The target was glucose 1-dehydrogenase from sordariomyceta.

Target sequence: MSAPLVVLITAGSAGLGAATARVFAKAGMRVIINYSTNESRANTLIEQLHQISPLSKTTECQNFVSIRADLSKKSDIEHLVTESVSQMGKLNAVFSNGGWTSIQDFNNLDDNVDEEMWDRCWNMNVKSHLWLMHAAKKYLDESEGVFITTASLAGVRPSGSSLV

Starting minibinder sequence: MSRIMRLLLEVLYEHLSEFVPPEYRKALEERFREVEPALGSSRSISILPFERDGRRYVLLIIVHSPNLVEFFLMTEEEFRELLESQ

The two are predicted to dock like this:
């Protein structure tokens, strides 16, 4: 059996990211999940991945890890990729999952979204995918890996601003 | 199509099918089925407009290459703004 594939999932502690992590873990892949602020949720998910994975725990490599990174910051994204490869040895796929939860929060947004919040949503939905792809490219080229992205702009308040 | 891509497409389809109304389910399936043959040929763009709770959306699927696929979900207004910005 070939060595297990390694997949990085951004915004991976909840929602689509977490659902994807569970599918990959059950399929026998090693998974890195990114989280921004909620370490406890990320740790709970990591425990679940260990429980559902067919992979045996070993002392020589980790099968599941979480890495904190603020996806609105380029340097955090660059660190996320280098740390992922440092801990896992390779990178076979990146699921760049940003902005998807903003659809589910659409009706809860304040009508007076300020420019800083809009810029943050844009950075997470557009720039973060580009920065992540640039940082991961050489590792994915080496592994003949894949990069998949999801993004949603629907969480931005179009009814309250012509700028969005 | 790689094993990773197949699993991801299945998860994405299930997730989107919870948001896209049932009357568009057949069209959603068709858009997802178009991804695999597009991976083996030239770049493709697939578009699924739909309406949910009185608001119009566009699901945009862009296959750039066998190993790079993008999924965008946006309002119809955002889609028109994107097209006008060139």
């Amino acid at each position: 059996m070939s060595a297990p594939l390694v997949v990085l999932i951004t915004a991976g502690s909840a929602g689509l990211g977490a659902a994807t992590a569970r599918v990959f873990a059950k399929a026998g892949m090693r998974v890195i999940i990114n989280y921004s602020t909620n370490e406890s949720r990320a740790n709970t998910l990591i425990e679940q991945l260990h429980q559902i994975s067919p992979l045996s725990k070993t002392t020589e490599c980790q099968n599941f890890v979480s890495i904190r990174a603020d996806l609105s910051k380029k340097s955090d994204i660059e660190h996320l990729v280098t740390e992922s490869v440092s801990q896992m040895g390779k990178l076979n796929a990146v699921f760049s999952n940003g902005g998807w939860t903003s659809i589910q929060d659409f009706n809860n947004l304040d009508d007076n979204v300020d420019e800083e919040m809009w810029d943050r949503c844009w950075n997470m939905n557009v720039k973060s995918h580009l920065w992540l792809m640039h940082a991961a490219k050489k590792y994915l080229d080496e592994s003949e890996g894949v990069f998949i992205t999801t993004a949603s702009l629907a969480g931005v308040r179009p009814s309250g601003s012509s700028l969005v | 199509m790689s094993r990773i891509m197949r699993l991801l497409l299945e998860v994405l389809y299930e997730h989107l099918s919870e948001f896209v109304p049932p009357e568009y389910r057949k069209a959603l399936e068709e858009r997802f089925r178009e991804v695999e043959p597009a991976l083996g040929s030239s770049r493709s763009i697939s578009i699924l407009p739909f309406e949910r709770d009185g608001r119009r959306y566009v699901l945009l699927i862009i296959v750039h290459s066998p190993n790079l696929v993008e999924f965008f979900l946006m309002t119809e207004e955002e889609f028109r703004e994107l097209l006008e910005s060139q």

All structures and binding outcomes described here were predicted by computer, not measured.

The first mutant was L12D/R55H. Binder L12, in the first helix, lay against target L16 and T150, while R55 had no steady contact. Predicted binding was reduced, and no reliable binding mode emerged. Placing a charge in a nonpolar contact was the likely cost.

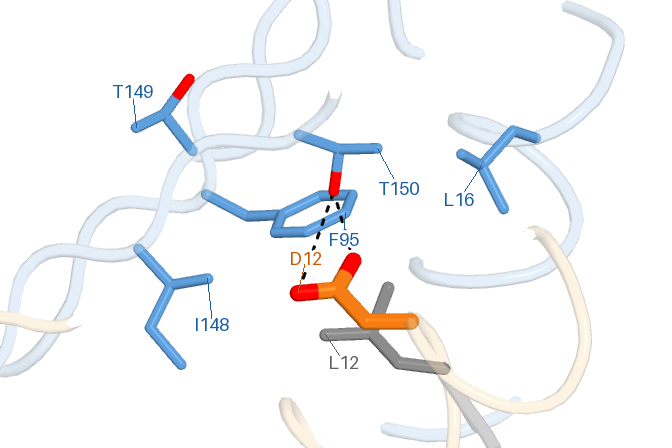
L12D near target L16, F95 and T150, with the old side chain gray, the new one orange and target residues blue. Each close-up shows one of several predicted models, with close polar atoms joined by dashes; the description keeps to bonds found in a majority of the models.

V11I/L12F/F71Y altered L12 along with V11, which touched target T20 and V23, and F71, which touched I148 and T150 from the binder's third strand. The mutant ranked worse and could not be placed confidently. Each side chain grew, possibly crowding the interface.

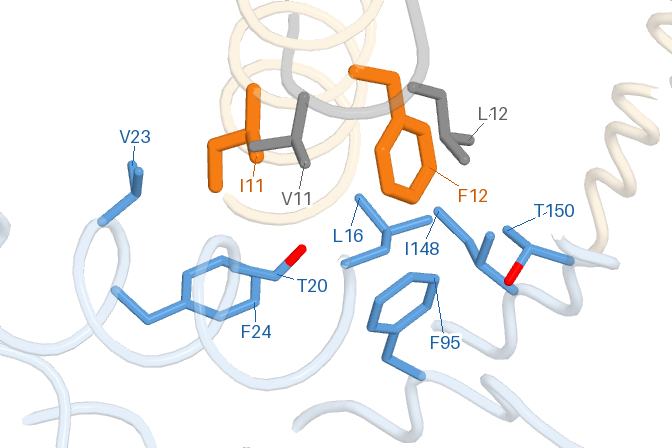
V11I and L12F near target L16, T20, V23 and T150.

L12F/N67E/F72Y also changed loop residue N67, which hydrogen-bonded to the target backbone at G145 and F147, and F72, which rested on A151. This was a predicted loss, with no dependable pose. It shared L12F with the previous mutant, hinting that a ring fitted poorly there.

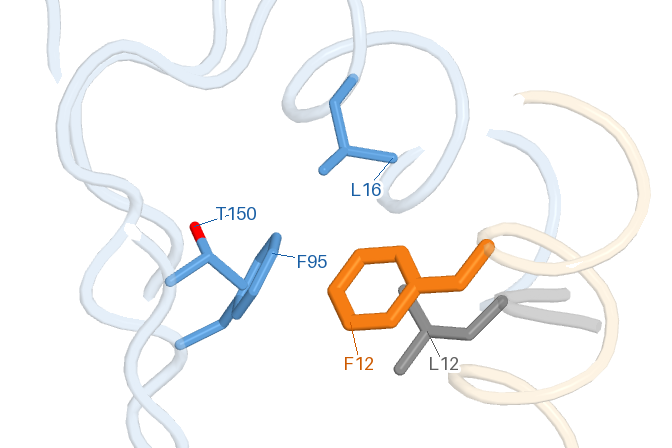
L12F near target L16, F95 and T150.

N67Y/E78N replaced N67 and the third helix's E78, which touched target L153. Predicted binding was essentially unchanged. In a shifted pose, Y67 kept only its backbone bond to target F147, while N78 met A154 and hydrogen-bonded to G155, perhaps compensating.

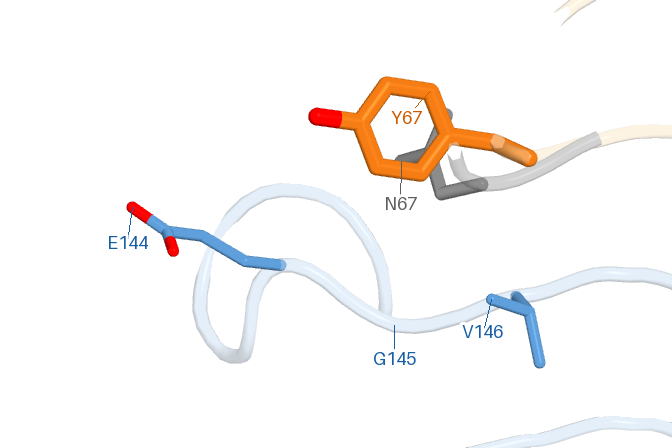
N67Y near target E144, G145 and V146.

In L7F/L16Q/F19H, binder L7 had contacted target V23 and F24, binder L16 had grazed target W100, and F19 had no regular partner. The combination was predicted to be severely damaging and gave no trustworthy pose. Crowding at position 7 or added polarity in the helix may have contributed.

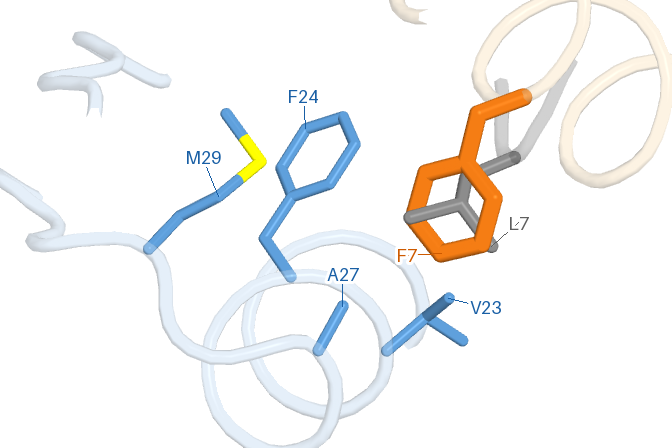
L7F near target V23, F24 and A27.

H15Y/V69F/E78W enlarged H15, which touched target L16 and W100, V69, which paired with the target backbone at F147 and T149, and E78. It was predicted to be tolerated. Y15 added target G15, F69 added V146 and I148, and W78 reached R157 and P158. Binder R3 lost target A27, possibly offsetting the extra packing.

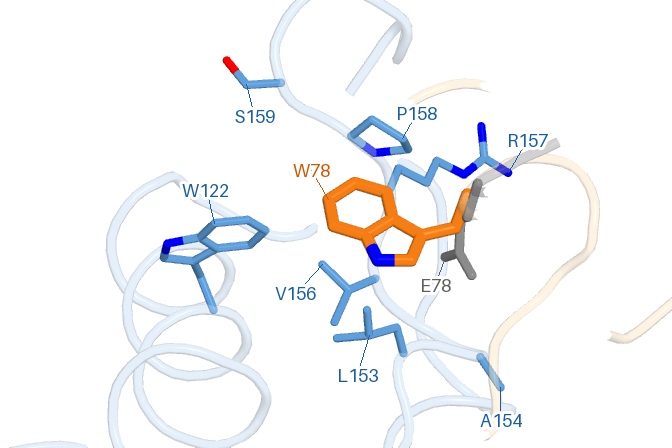
E78W near target L153, R157 and P158.

I4P/L8A changed two helix residues: I4 sat among target L5, F24, M29, A93 and V146, and L8 against F95 and I148. The mutant ranked about level with the parent. The pose moved and P4 lost target F24 and V146, but A8 kept both partners, suggesting that position 8 needed little bulk.

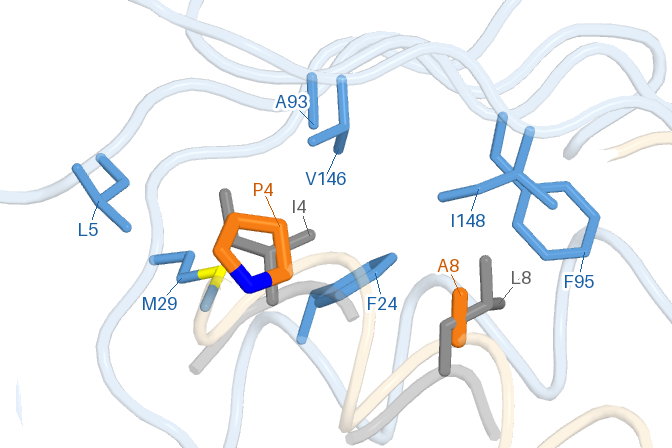
I4P and L8A near target F24, M29, F95 and I148.

In L73V/M74V, binder L73 had touched target W100 and bonded to the backbone at A151 and L153, while M74 had brushed L153 and A154. Predicted binding hardly changed. The binder shifted, V73 touched only target L153, and those backbone bonds disappeared. The contacts did not explain this tolerance.

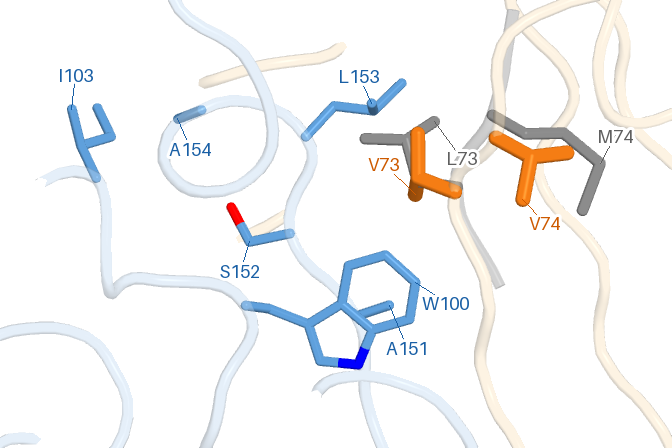
L73V and M74V near target W100, A151 and L153.

L8P/L16F/E70R/L73I revisited binder L8, L16 and L73 and reversed the charge of E70, which touched target T149. It was predicted to bind more weakly, and its placement was uncertain. A proline within the helix was a plausible cause, though not an isolated one.

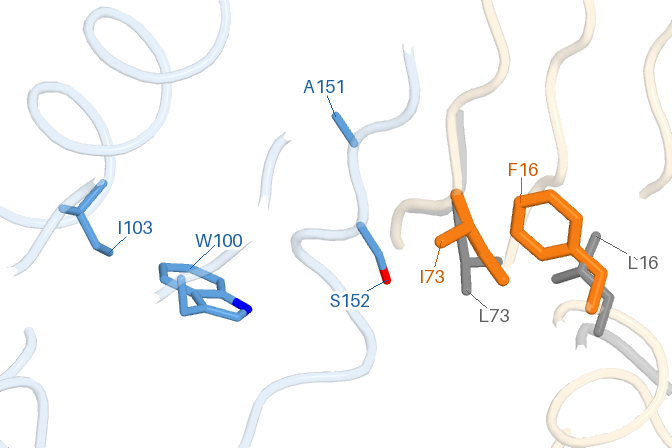
L16F and L73I near target W100, I103 and S152.

L8T/L12A/F72L/L73A trimmed the side chains facing target F95, L16, A151 and W100, respectively. It ranked worse. In the altered pose, T8 added target F24 and L72 kept A151, but A12 traded L16 and T150 for F95, and A73 lost W100. The smaller residues probably filled the interface less well.

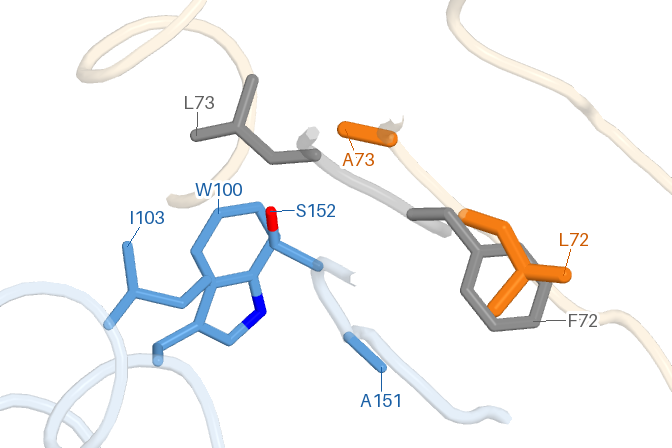
F72L and L73A near target W100, A151 and S152.

N67R/L68Q changed N67, beside target G145 and V146, and L68, which lay on M133 and F147. The result was a large predicted gain, and this mutant became the parent. R67 kept the earlier bonds and added a hydrogen bond to the target L140 backbone and a salt bridge to D141, while Q68 retained only M133. A long, positive side chain seemed to suit this acidic spot, consistent with glutamate and tyrosine having brought no gain, although L68Q may also have helped.

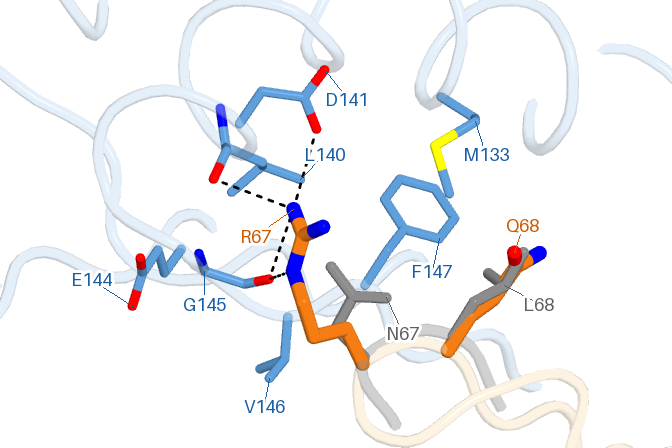
N67R and L68Q near target M133, L140, D141 and E144.

L16F/R67N/F71P/E81D changed binder L16, now against target W100, the salt-bridging R67, the strand-paired F71 and E81, which lacked a steady partner. It ranked far worse, with no credible pose. Asparagine could not form the salt bridge, and proline lacks the backbone NH used in strand pairing, so both probably hurt.

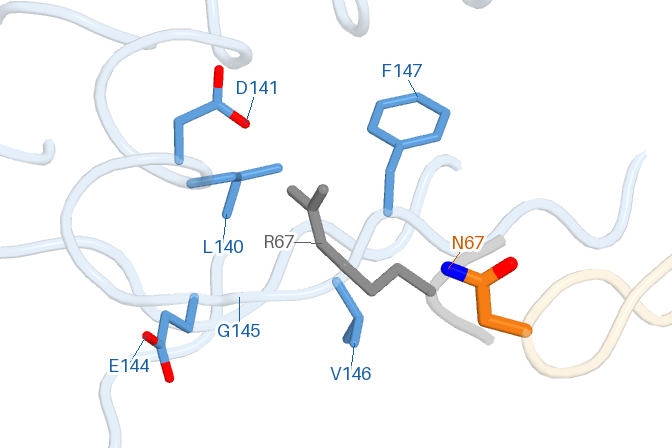
R67N near target L140, D141 and G145.

In R3K/Y57V/E78Q, R3 had touched target A27 and M29, Y57 had no lasting contact in this parent, and E78 had touched L153 and bonded to the A154 backbone. Predicted binding improved, and all three mutations were carried forward. K3 kept a hydrogen bond to target A27, V57 stayed clear, and Q78 bonded to the L153 backbone instead. These small differences did not clearly explain the gain.

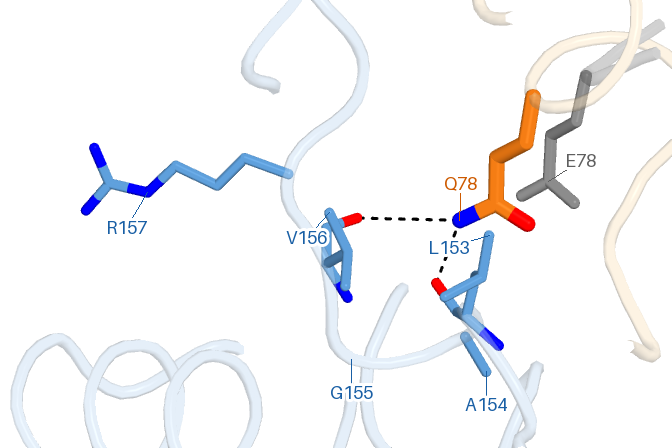
E78Q near target L153 and A154.

M5F/L7V/R55Y/Q68P replaced M5 on target I148, L7 on V23 and F24, R55, now hydrogen-bonded to N107, and Q68 on M133. A large predicted loss followed, and the binder found no reliable position. Proline may have distorted the pairing strand, and valine may have underfilled the space of L7.

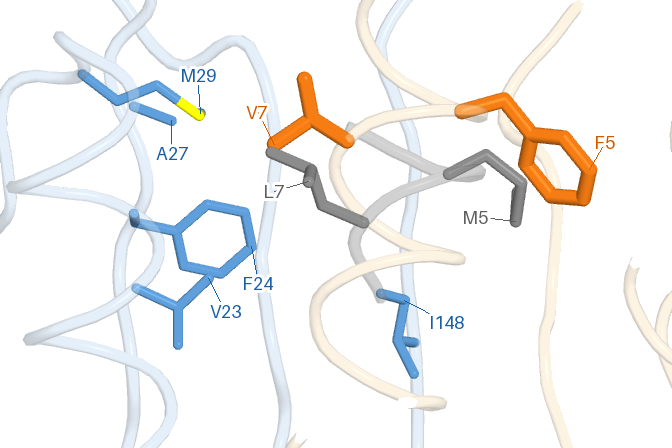
M5F and L7V near target V23, F24 and I148.

F19D/F71M/M74L/T75I changed F71, on target I148 and T150, M74, on L153, and F19 and T75, neither steadily engaged. Predicted binding was reduced. M71 kept the backbone bonds but lost target I148, and binder L12 lost T150. L74 kept its partner, I75 grazed V156, and D19 stayed unengaged. The phenylalanine ring may have supported packing between helix and strand.

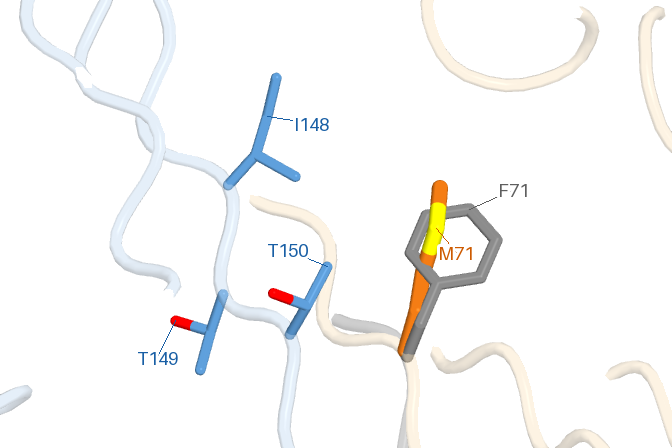
F71M near target I148, T149 and T150.

K3R/M5I/L8F/L16Q altered helix contacts with target M29, I148, F95 and W100, respectively. It was predicted to bind much more weakly. The pose shifted: R3 lost target M29, I5 only skimmed I148, and Q16 left W100 for P158 and S159. F8 took over target L16 and T150 from binder L12, suggesting that its bulk displaced the helix.

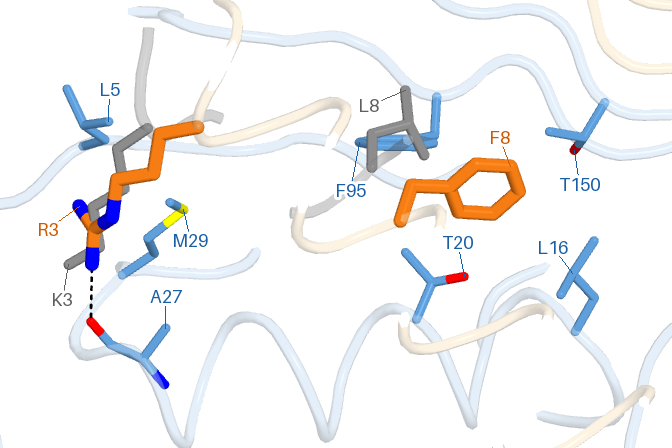
K3R and L8F near target L16, A27, F95 and T150.

K3I/L8A/V69I/L82Y changed K3, at target A27 and M29, L8, at F24, F95 and I148, the strand-paired V69, and L82, which had no steady contact. It was predicted to be advantageous and became the parent. I3 kept target M29 but lost the A27 bond, A8 touched its partners only lightly, I69 preserved the pairing, and Y82 stayed clear. Binder V11 gained target A19, so alanine perhaps let the helix settle, though no mutation could be credited alone.

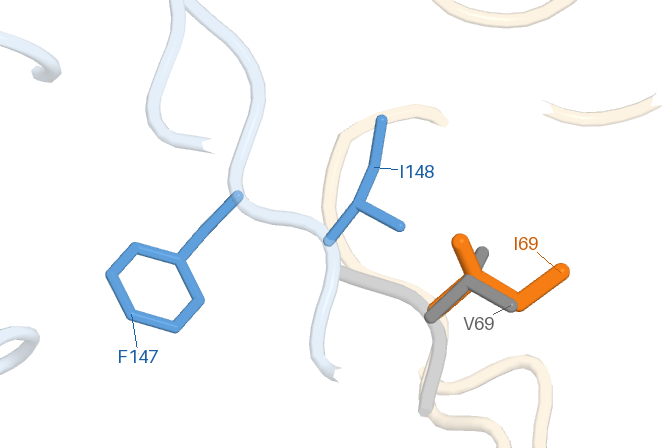
V69I near target F147 and I148.

That mutant was the best overall and ranked far better than the start, with a confidently predicted interface. It carried R3I/L8A/Y57V/N67R/L68Q/V69I/E78Q/L82Y.

Final sequence: MSIIMRLALEVLYEHLSEFVPPEYRKALEERFREVEPALGSSRSISILPFERDGRRVVLLIIVHSPRQIEFFLMTEEQFREYLESQ

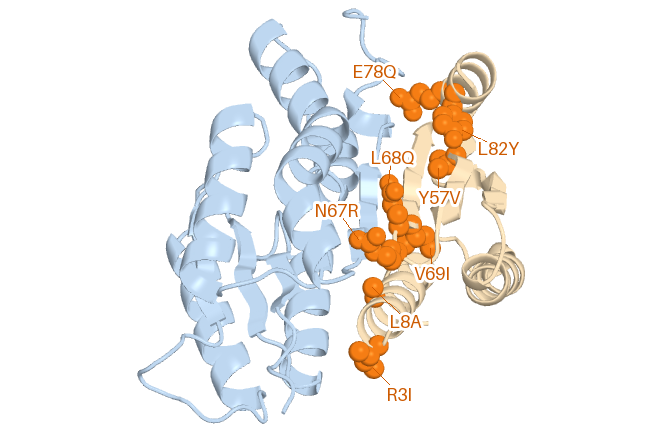
The final complex, with the target pale blue, the binder pale orange and side chains differing from the start as orange spheres.

For this target, the predictions favored a nonpolar helix beside a strand that paired with the target backbone from F147 to L153. In the helix, binder I4, M5, L7, V11 and L12 covered a largely hydrophobic surface including target L16, V23, F24, F95 and I148, while binder H15 and L16 met target W100. Every mutant that replaced binder M5, L7, L12, L16 or F71 ranked worse, though always with other mutations present. Position 8 accepted alanine, and positions 69 and 78 accepted varied side chains.

At the start of the strand, the predictions favored arginine at binder position 67, reaching target D141, together with glutamine at 68. They argued against charge or a ring at position 12, bulk at 8, and proline in the pairing strand or at 8.